Client: Which surface of the target, a GIY-YIG domain-containing protein, does this antibody Fv cover? Numbering is sequential along each chain.

The target is: MNYTYILRCRDGSLYTGWTNNLEKRLACHNEGKGAKYTRARRPVELAYYETFQTKEEAMRREWEIKRMTRAGKILLIEKQWKSGKK

The starting antibody is: VH: QITLKESGPTLVKPTQTLTLTCSFSGFSVSSHDVVVGWIRQPPGKALEWLALILKDKFKSHTTSLKTRLTISKDTSKNQVVLTMTNMDPVDTATYYCARARFVEDGGSFTFLIWGQGTTVTVSS VL: ELVLTQPPSVSAAPGQKVTISCSGSSSMTDEYLISWYQQLPGTAPKLLIYDYDDRPSGIPDRFSGSKSGTSATLGITGLQTGDEADYYCGTFDERLRGAVFGGGTELTVL

Predicted starting complex, target first:
């Protein structure tokens, strides 16, 4: 299973990524072994995710979400939270 | 050692279609993490990115040339192929293929390993 | 539209330090990571710096990178005549689905 996700960083900024293991990747970010962007903005927390069968689908969705404004990303996060998906 | 080599015609006429191939040594183009891009450089001018490919369902082209460019992987030949239609004298340049450094989850695709380049002249 | 701006040329004497700047246009955010490439005369570009300040294996530590906001700086200390080359900054922007290079900086070692 592959995931596209949004992290909320310590400074309130939003980071978009993809992975095949959400739990492991979140731990990597918080250990300072993740992306350079999140390393300086720890701790981070998972705010949003989507699942895909293929790596390519998750990577494409990551590109789509990165093109959104902050407001657009917040809408994704709020919509998922309101739907009761974790 | 990992190497890339560009090949194709050195001279094309205006309106013709240019086809360039990038051949790989020391790795398989079918590997999950192999991203290949094409960059050109007109004589005495700056680098210009053209296209990249990971897989047929994951590729991108510079916006200004999107309708003229096609990029594909030929896994049977361990090659990446770039096609550029309707060539014009302004497209005279050295064309490079390069393997991008692939970083999981939101990293920058950085062009780590470059071919030597192939010079294409577009002239009547 | 993302544009990376570099000075067209810089020069310094052997043994000195030089810096080359790379400034992003207003569409650039601090999510963008800058890389630096060296192109010696008649050769293909070579990666010097990625992710603002990381060096690939084999690049000497007299080449360094730094950032301030969305701007990046390449530093070269102990200049050698063999450093005379064109230098390009670049970024890959997942929002624009493509790579962007700066216009290049010609380093002359006098």
């Amino acid at each position: 299973m592959n995931y596209t996700y949004i992290l909320r960083c310590r400074d309130g900024s939003l980071y978009t990524g993809w992975t095949n293991n959400l739990e492991k990747r979140l731990a990597c970010h918080n250990e300072g072994k993740g992306a350079k962007y999140t390393r300086a903005r720890r701790p981070v927390e998972l705010a949003y995710y989507e699942t895909f069968q293929t790596k390519e689908e998750a990577m494409r969705r990551e590109w789509e979400i990165k093109r959104m404004t902050r407001a657009g990303k917040i809408l994704l996060i709020e919509k998922q939270w309101k739907s009761g998906k974790k | 050692q990992i190497t890339l080599k560009e090949s194709g015609p050195t001279l094309v006429k205006p309106t013709q279609t240019l086809t360039l191939t990038c051949s790989f040594s020391g790795f398989s183009v079918s590997s999950h993490d192999v991203v290949v891009g094409w960059i050109r450089q007109p004589p005495g001018k700056a680098l210009e990115w053209l296209a990249l490919i990971l897989k047929d369902k994951f590729k991108s082209h510079t916006t200004s040339l999107k309708t003229r460019l096609t990029i594909s992987k030929d896994t049977s030949k361990n090659q990446v192929v770039l096609t550029m239609t309707n060539m014009d004298p302004v497209d005279t340049a050295t064309y490079y293929c390069a393997r991008a450094r692939f970083v999981e989850d939101g990293g920058s695709f950085t062009f780590l390993i470059w071919g030597q380049g192939t010079t294409v002249t577009v002239s009547s | 539209e993302l544009v990376l701006t570099q000075p067209p040329s810089v020069s310094a004497a052997p043994g000195q330090k030089v810096t080359i700047s790379c400034s992003g246009s207003s569409s650039m955010t601090d999510e963008y990571l800058i890389s630096w490439y060296q192109q010696l005369p008649g050769t293909a570009p070579k990666l010097l710096i990625y992710d603002y300040d990381d060096r690939p294996s084999g690049i000497p530590d007299r080449f360094s990178g730094s950032k301030s906001g969305t701007s990046a700086t390449l530093g070269i200390t102990g200049l050698q005549t063999g450093d005379e080359a064109d230098y390009y900054c670049g970024t890959f922007d997942e929002r624009l689905r493509g790579a962007v290079f700066g216009g290049g900086t010609e380093l002359t070692v006098l």

Consultant: Mainly a helix that presents the target's M59 and W63 among charged residues, plus nearby patches around its W18, R25, K36, Y37 and R41. All structures and binding changes here are computed predictions, not observations.

Client: Does heavy-chain G107→S improve the fit with the target?

Consultant: No, predicted binding worsens. This CDR-H3 glycine has no steady target contact, and the mutant cannot be placed reliably, so contacts offer no explanation. The starting antibody remains the working design.

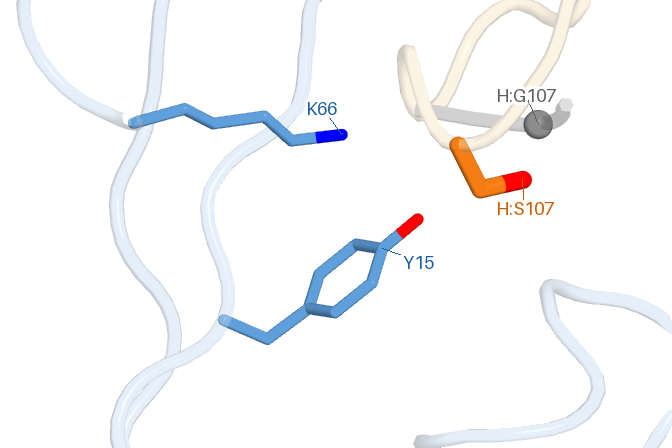
Heavy-chain G107→S near target Y15 and K66, with the old residue gray, the new one orange and the target's residues blue. Each close-up shows one of several predicted models, with close polar atoms joined by dashes; the discussion ignores those that don't recur across predictions.

Client: Would heavy-chain K57→R with light-chain E31→D change binding?

Consultant: Yes, it is predicted to weaken. In CDR-H2, K57 has a backbone hydrogen bond with target R60, while E31 in CDR-L1 rests against target Y37. Both substitutions preserve charge, so shape or reach may matter, but the mutant's pose is uncertain.

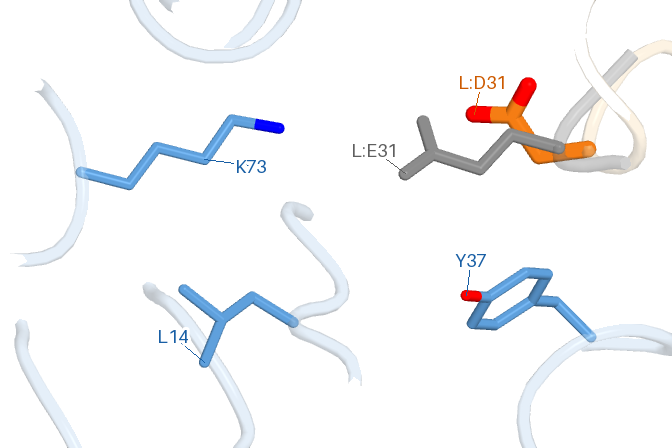
Light-chain E31→D with target L14, Y37 and K73.

Client: What would you expect from heavy-chain E104→H with light-chain F92→L?

Consultant: Probably weaker binding. E104 in CDR-H3 lies against target W18, and F92 in CDR-L3 against target W63. Leucine may cover a tryptophan less well than an aromatic ring does, but no dependable pose emerges, and neither substitution can be singled out.

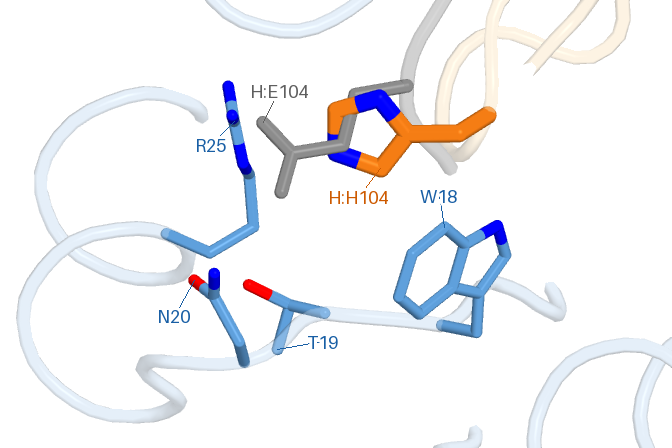
Heavy-chain E104→H with target W18, T19, N20 and R25.

Client: How does heavy-chain F58→R with light-chain R95→S alter recognition?

Consultant: Predicted recognition worsens. F58 covers target M59 and W63, while R95 meets target R67 through packing and a backbone hydrogen bond. A charge may be unwelcome on the nonpolar pair, although the new contacts are unresolved.

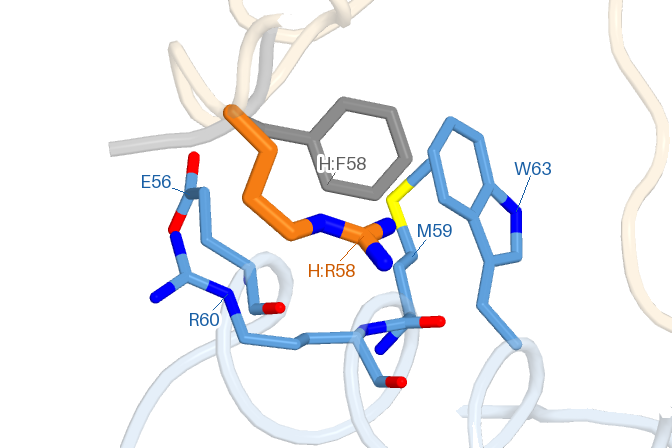
Heavy-chain F58→R, laid onto the earlier pose, with target E56, M59, R60 and W63.

Client: Describe how the mutant with light-chain E94→T and R97→G binds.

Consultant: More tightly than the working design, by prediction. In CDR-L3, E94 forms a salt bridge with target K66 but sits near target E62, and R97 leans on target W63 but sits near target R67. T94 packs against W63 and K66, while G97 only grazes W63. Relieving two like-charge pairings plausibly outweighs the lost bridge. Both substitutions carry forward.

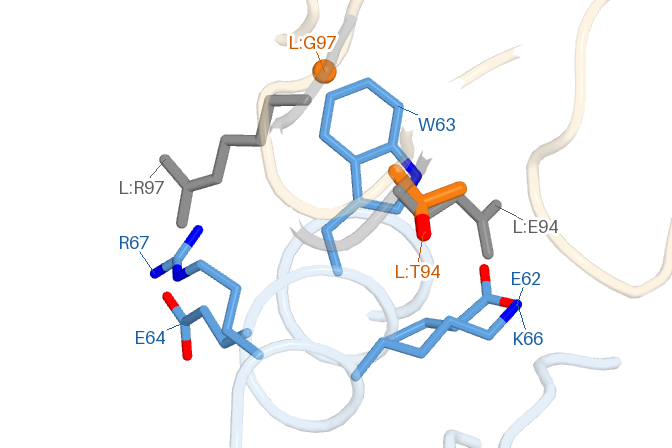
Light-chain E94→T and R97→G with target E62, W63, K66 and R67.

Client: Is heavy-chain G106→S better, worse or the same?

Consultant: Better in the model, so it is kept. The glycine has backbone hydrogen bonds with target E62 and K66, whereas serine only brushes those residues and W18. Heavy-chain E104 gains packing against target A35 and a hydrogen bond to the target's K36 backbone, while heavy-chain F102 and F109 lose contact with target W18 and W63, respectively. The benefit may come from the loop resettling.

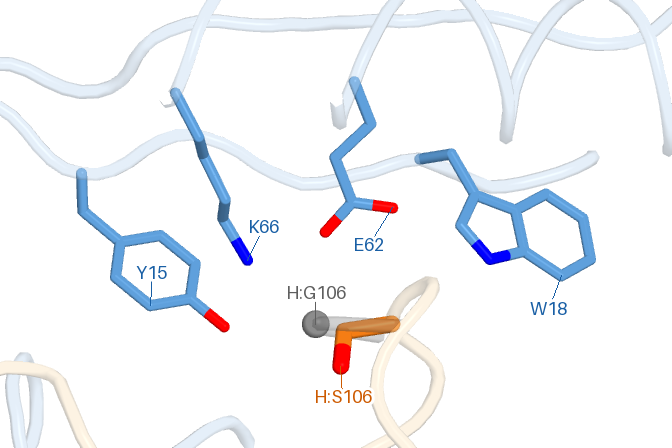
Heavy-chain G106→S with target Y15, W18, E62 and K66.

Client: Does heavy-chain D105→E improve complementarity?

Consultant: No, predicted binding worsens sharply. The aspartate packs against target R25, forms a salt bridge with it and has a backbone hydrogen bond with target W18. Glutamate keeps the charge, so its extra length may be the problem, though the mutant has no trustworthy pose.

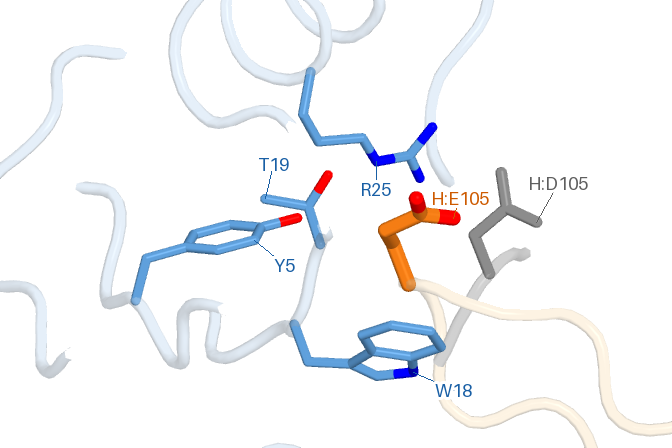
Heavy-chain D105→E with target Y5, W18, T19 and R25.

Client: Would the heavy-chain L54→V mutant bind any differently?

Consultant: Yes, far more weakly, the model suggests. This CDR-H2 leucine reaches target M59, but the shorter valine merely skims target E56. Some CDR-H3 contacts appear, yet heavy-chain K55 loses its salt bridge to E56, and heavy-chain E104 lets go of target A35 and K36. Leucine's reach seems important.

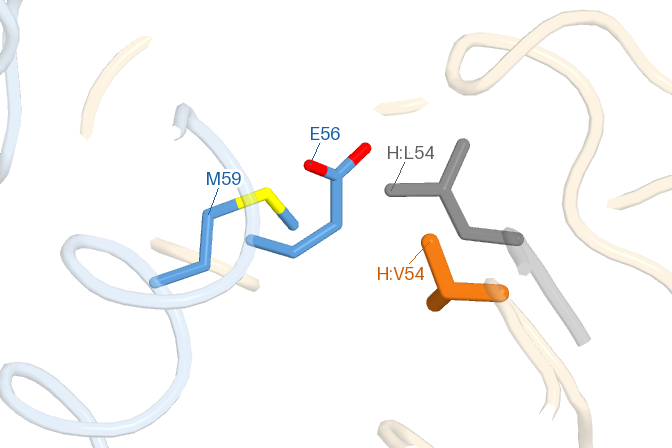
Heavy-chain L54→V with target E56 and M59.

Client: What should heavy-chain G107→S do to the present working design?

Consultant: Probably strengthen binding. Here the glycine already has backbone hydrogen bonds with target E62 and W63. Serine keeps them, packs against target M59 and W63, and adds hydrogen bonds to E62 and the M59 backbone. It fares worse in the starting antibody, so the intervening substitutions presumably position the loop where a hydroxyl is useful. It carries forward.

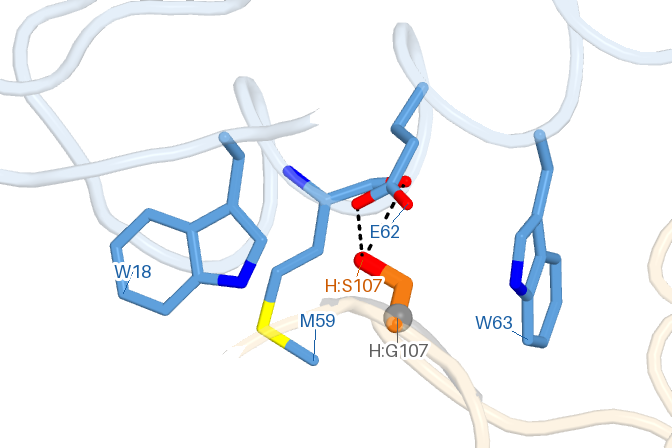
Heavy-chain G107→S with target W18, M59, E62 and W63.

Client: How does heavy-chain F109→W with light-chain T94→N affect recognition?

Consultant: Modelled recognition worsens. Tryptophan still meets target M59, and asparagine still meets target W63 and K66, so local contacts explain little. Elsewhere, heavy-chain D33 loses a salt bridge with target K55, and heavy-chain E104 loses its contacts with target R25 and A35, which may contribute.

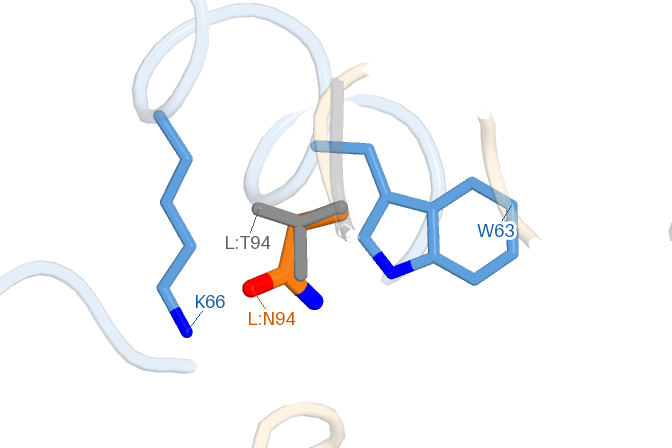
Light-chain T94→N with target W63 and K66.

Client: How does the mutant with light-chain R95→V and G97→W compare with the working design?

Consultant: It is expected to bind much more weakly. Valine trades arginine's packing and backbone hydrogen bond with target R67 for a backbone bond with target W63. Tryptophan presses on W63, which glycine hardly reaches. Losing R67 or crowding the loop could be responsible.

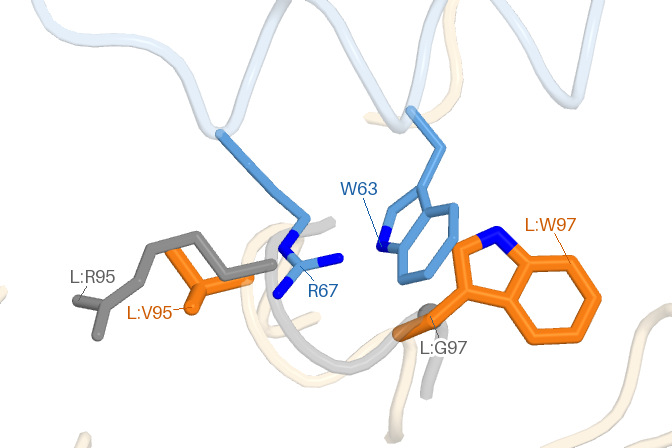
Light-chain R95→V and G97→W with target W63 and R67.

Client: Is light-chain F92→A better, worse or the same for binding?

Consultant: Much worse, as computed. Alanine removes the ring that lies against target W63. The mutant cannot be positioned with confidence, but the result agrees with the earlier leucine-containing mutant in suggesting that an aromatic side chain suits this spot.

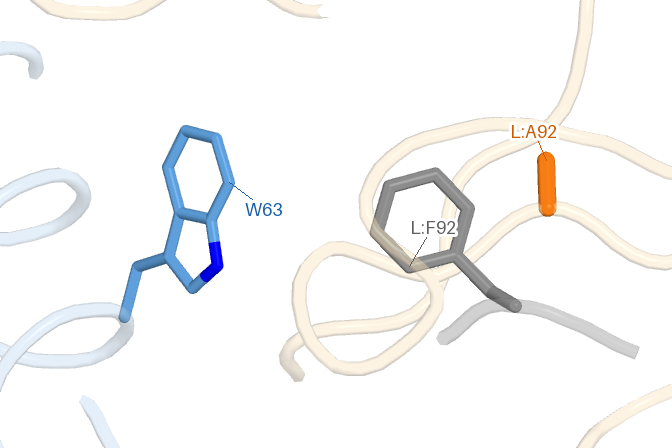
Light-chain F92→A with target W63.

Client: Does heavy-chain D105→R make the surfaces more complementary?

Consultant: No, predicted binding falls steeply. The acid paired with target R25 becomes a positive residue that would probably repel it, though the new geometry is uncertain. Taken with glutamate, this suggests that both charge and length matter.

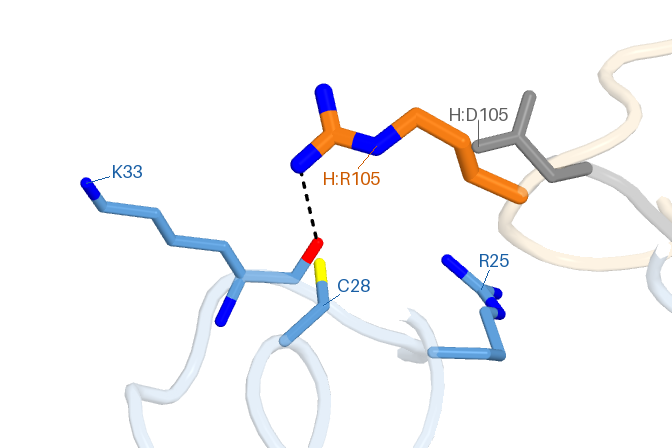
Heavy-chain D105→R with target R25, C28 and K33.

Client: Would heavy-chain H32→D with light-chain D30→E make a difference?

Consultant: Yes, binding is predicted to strengthen, and both join the working design. In CDR-H1, D32 retains the backbone hydrogen bond with target K55. In CDR-L1, E30 retains packing against target Y37 and a salt bridge with target R41. Heavy-chain D33 actually loses its bridge to target K55, so the contacts do not explain the gain, though extra negative charge near that lysine may help.

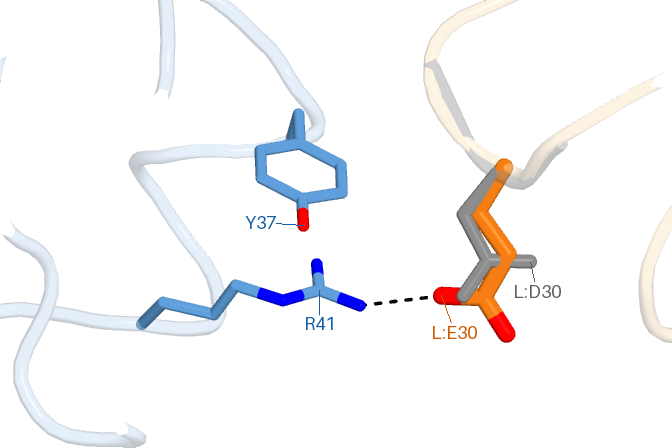
Light-chain D30→E with target Y37 and R41.

Client: What do you expect heavy-chain S106→Y to do to binding?

Consultant: Probably weaken it greatly. Serine makes only glancing contact with target W18 and E62, whereas tyrosine lies against target M59 and E62. Heavy-chain E104 switches from target R25 and A35 to W18 and T19, and heavy-chain K59 loses its backbone hydrogen bond with target R60. The bulky ring may displace the loop.

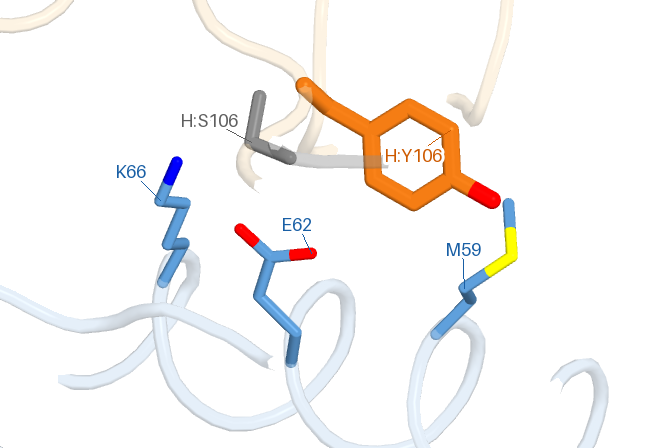
Heavy-chain S106→Y, with the old binder laid onto the new pose, beside target M59, E62 and K66.

Client: How do light-chain T94→L and L96→E change recognition?

Consultant: It becomes far poorer in the prediction. Threonine touches target K66, while the new leucine also reaches target W63 and R67. Light-chain position 96 has no stable contact either way. The antibody shifts, and heavy-chain S60 loses target W63 while heavy-chain E104 loses target R25 and A35. Extra local packing apparently fails to compensate.

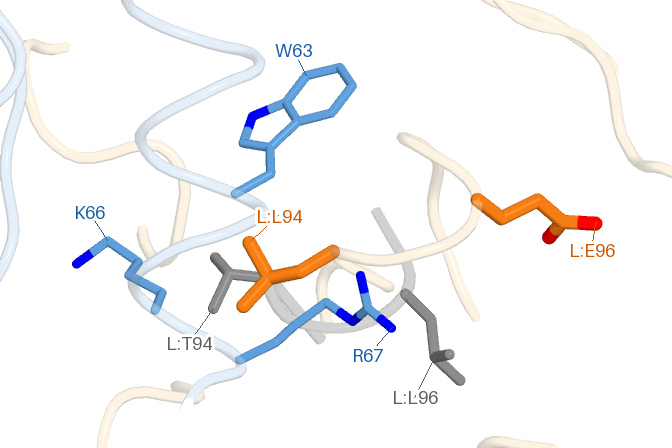
Light-chain T94→L and L96→E with target W63, K66 and R67.

Client: Describe binding with heavy-chain K55→R and S107→E.

Consultant: It is predicted to be far weaker than the working design's. The lysine scarcely meets target E56, whereas arginine forms a salt bridge with it but approaches the target's own K55. Glutamate gives up serine's hydrogen bonds with target M59, E62 and W63, engaging target Y15 and K66 while sitting near the negative E62. The lost bonds and like charges probably outweigh the gains.

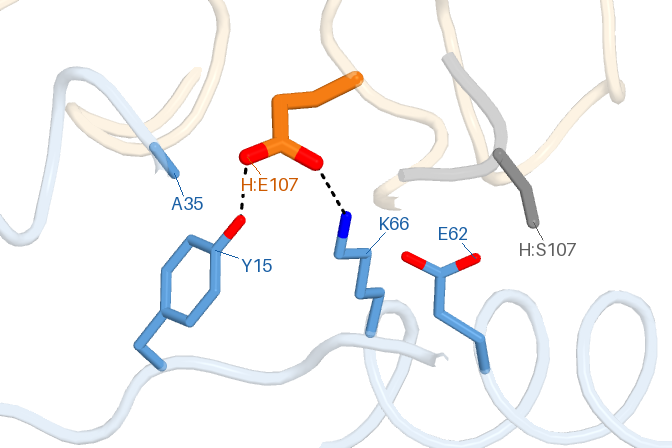
Heavy-chain S107→E, with the old binder laid onto the new pose, beside target Y15, A35, E62 and K66.

Client: Which design ranks highest overall?

Consultant: The one with heavy-chain H32→D, G106→S and G107→S and light-chain D30→E, E94→T and R97→G. It is predicted to bind far better than the starting antibody, with a confidently modelled interface.

Its sequence is: VH: QITLKESGPTLVKPTQTLTLTCSFSGFSVSSDDVVVGWIRQPPGKALEWLALILKDKFKSHTTSLKTRLTISKDTSKNQVVLTMTNMDPVDTATYYCARARFVEDSSSFTFLIWGQGTTVTVSS VL: ELVLTQPPSVSAAPGQKVTISCSGSSSMTEEYLISWYQQLPGTAPKLLIYDYDDRPSGIPDRFSGSKSGTSATLGITGLQTGDEADYYCGTFDTRLGGAVFGGGTELTVL

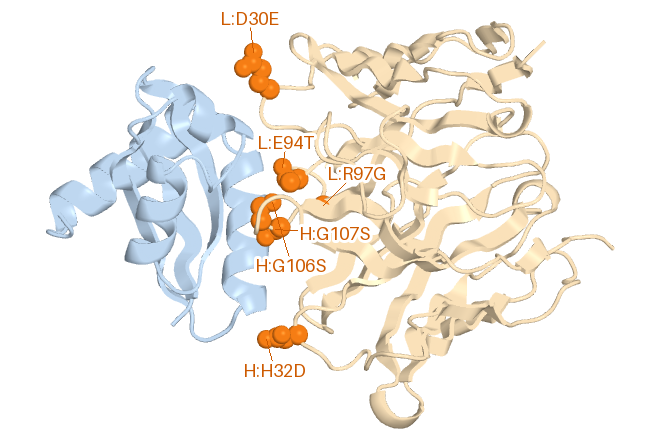
The final complex, with the target pale blue, the binder pale orange and side chains that differ from the start as orange spheres.

Client: So what does this target want from a binder?

Consultant: The predictions favor nonpolar cover for target M59 and W63, supplied by leucine at heavy-chain 54 and phenylalanines at heavy-chain 58, 102 and 109 and light-chain 92. Beside that helix they favor small residues: serine at heavy-chain 106, serine at 107 once the loop is suitably placed, and threonine at light-chain 94 together with glycine at 97. Light-chain R95 holds target R67.

Around this core, acids meet the target's basic residues: heavy-chain D105 pairs with R25, light-chain E30 with R41, and light-chain D53 and D54 with K36. The predictions argue against trimming the nonpolar core, lengthening or reversing the charge of heavy-chain D105, adding bulk at the small positions, or placing like charges beside target E62 and R67.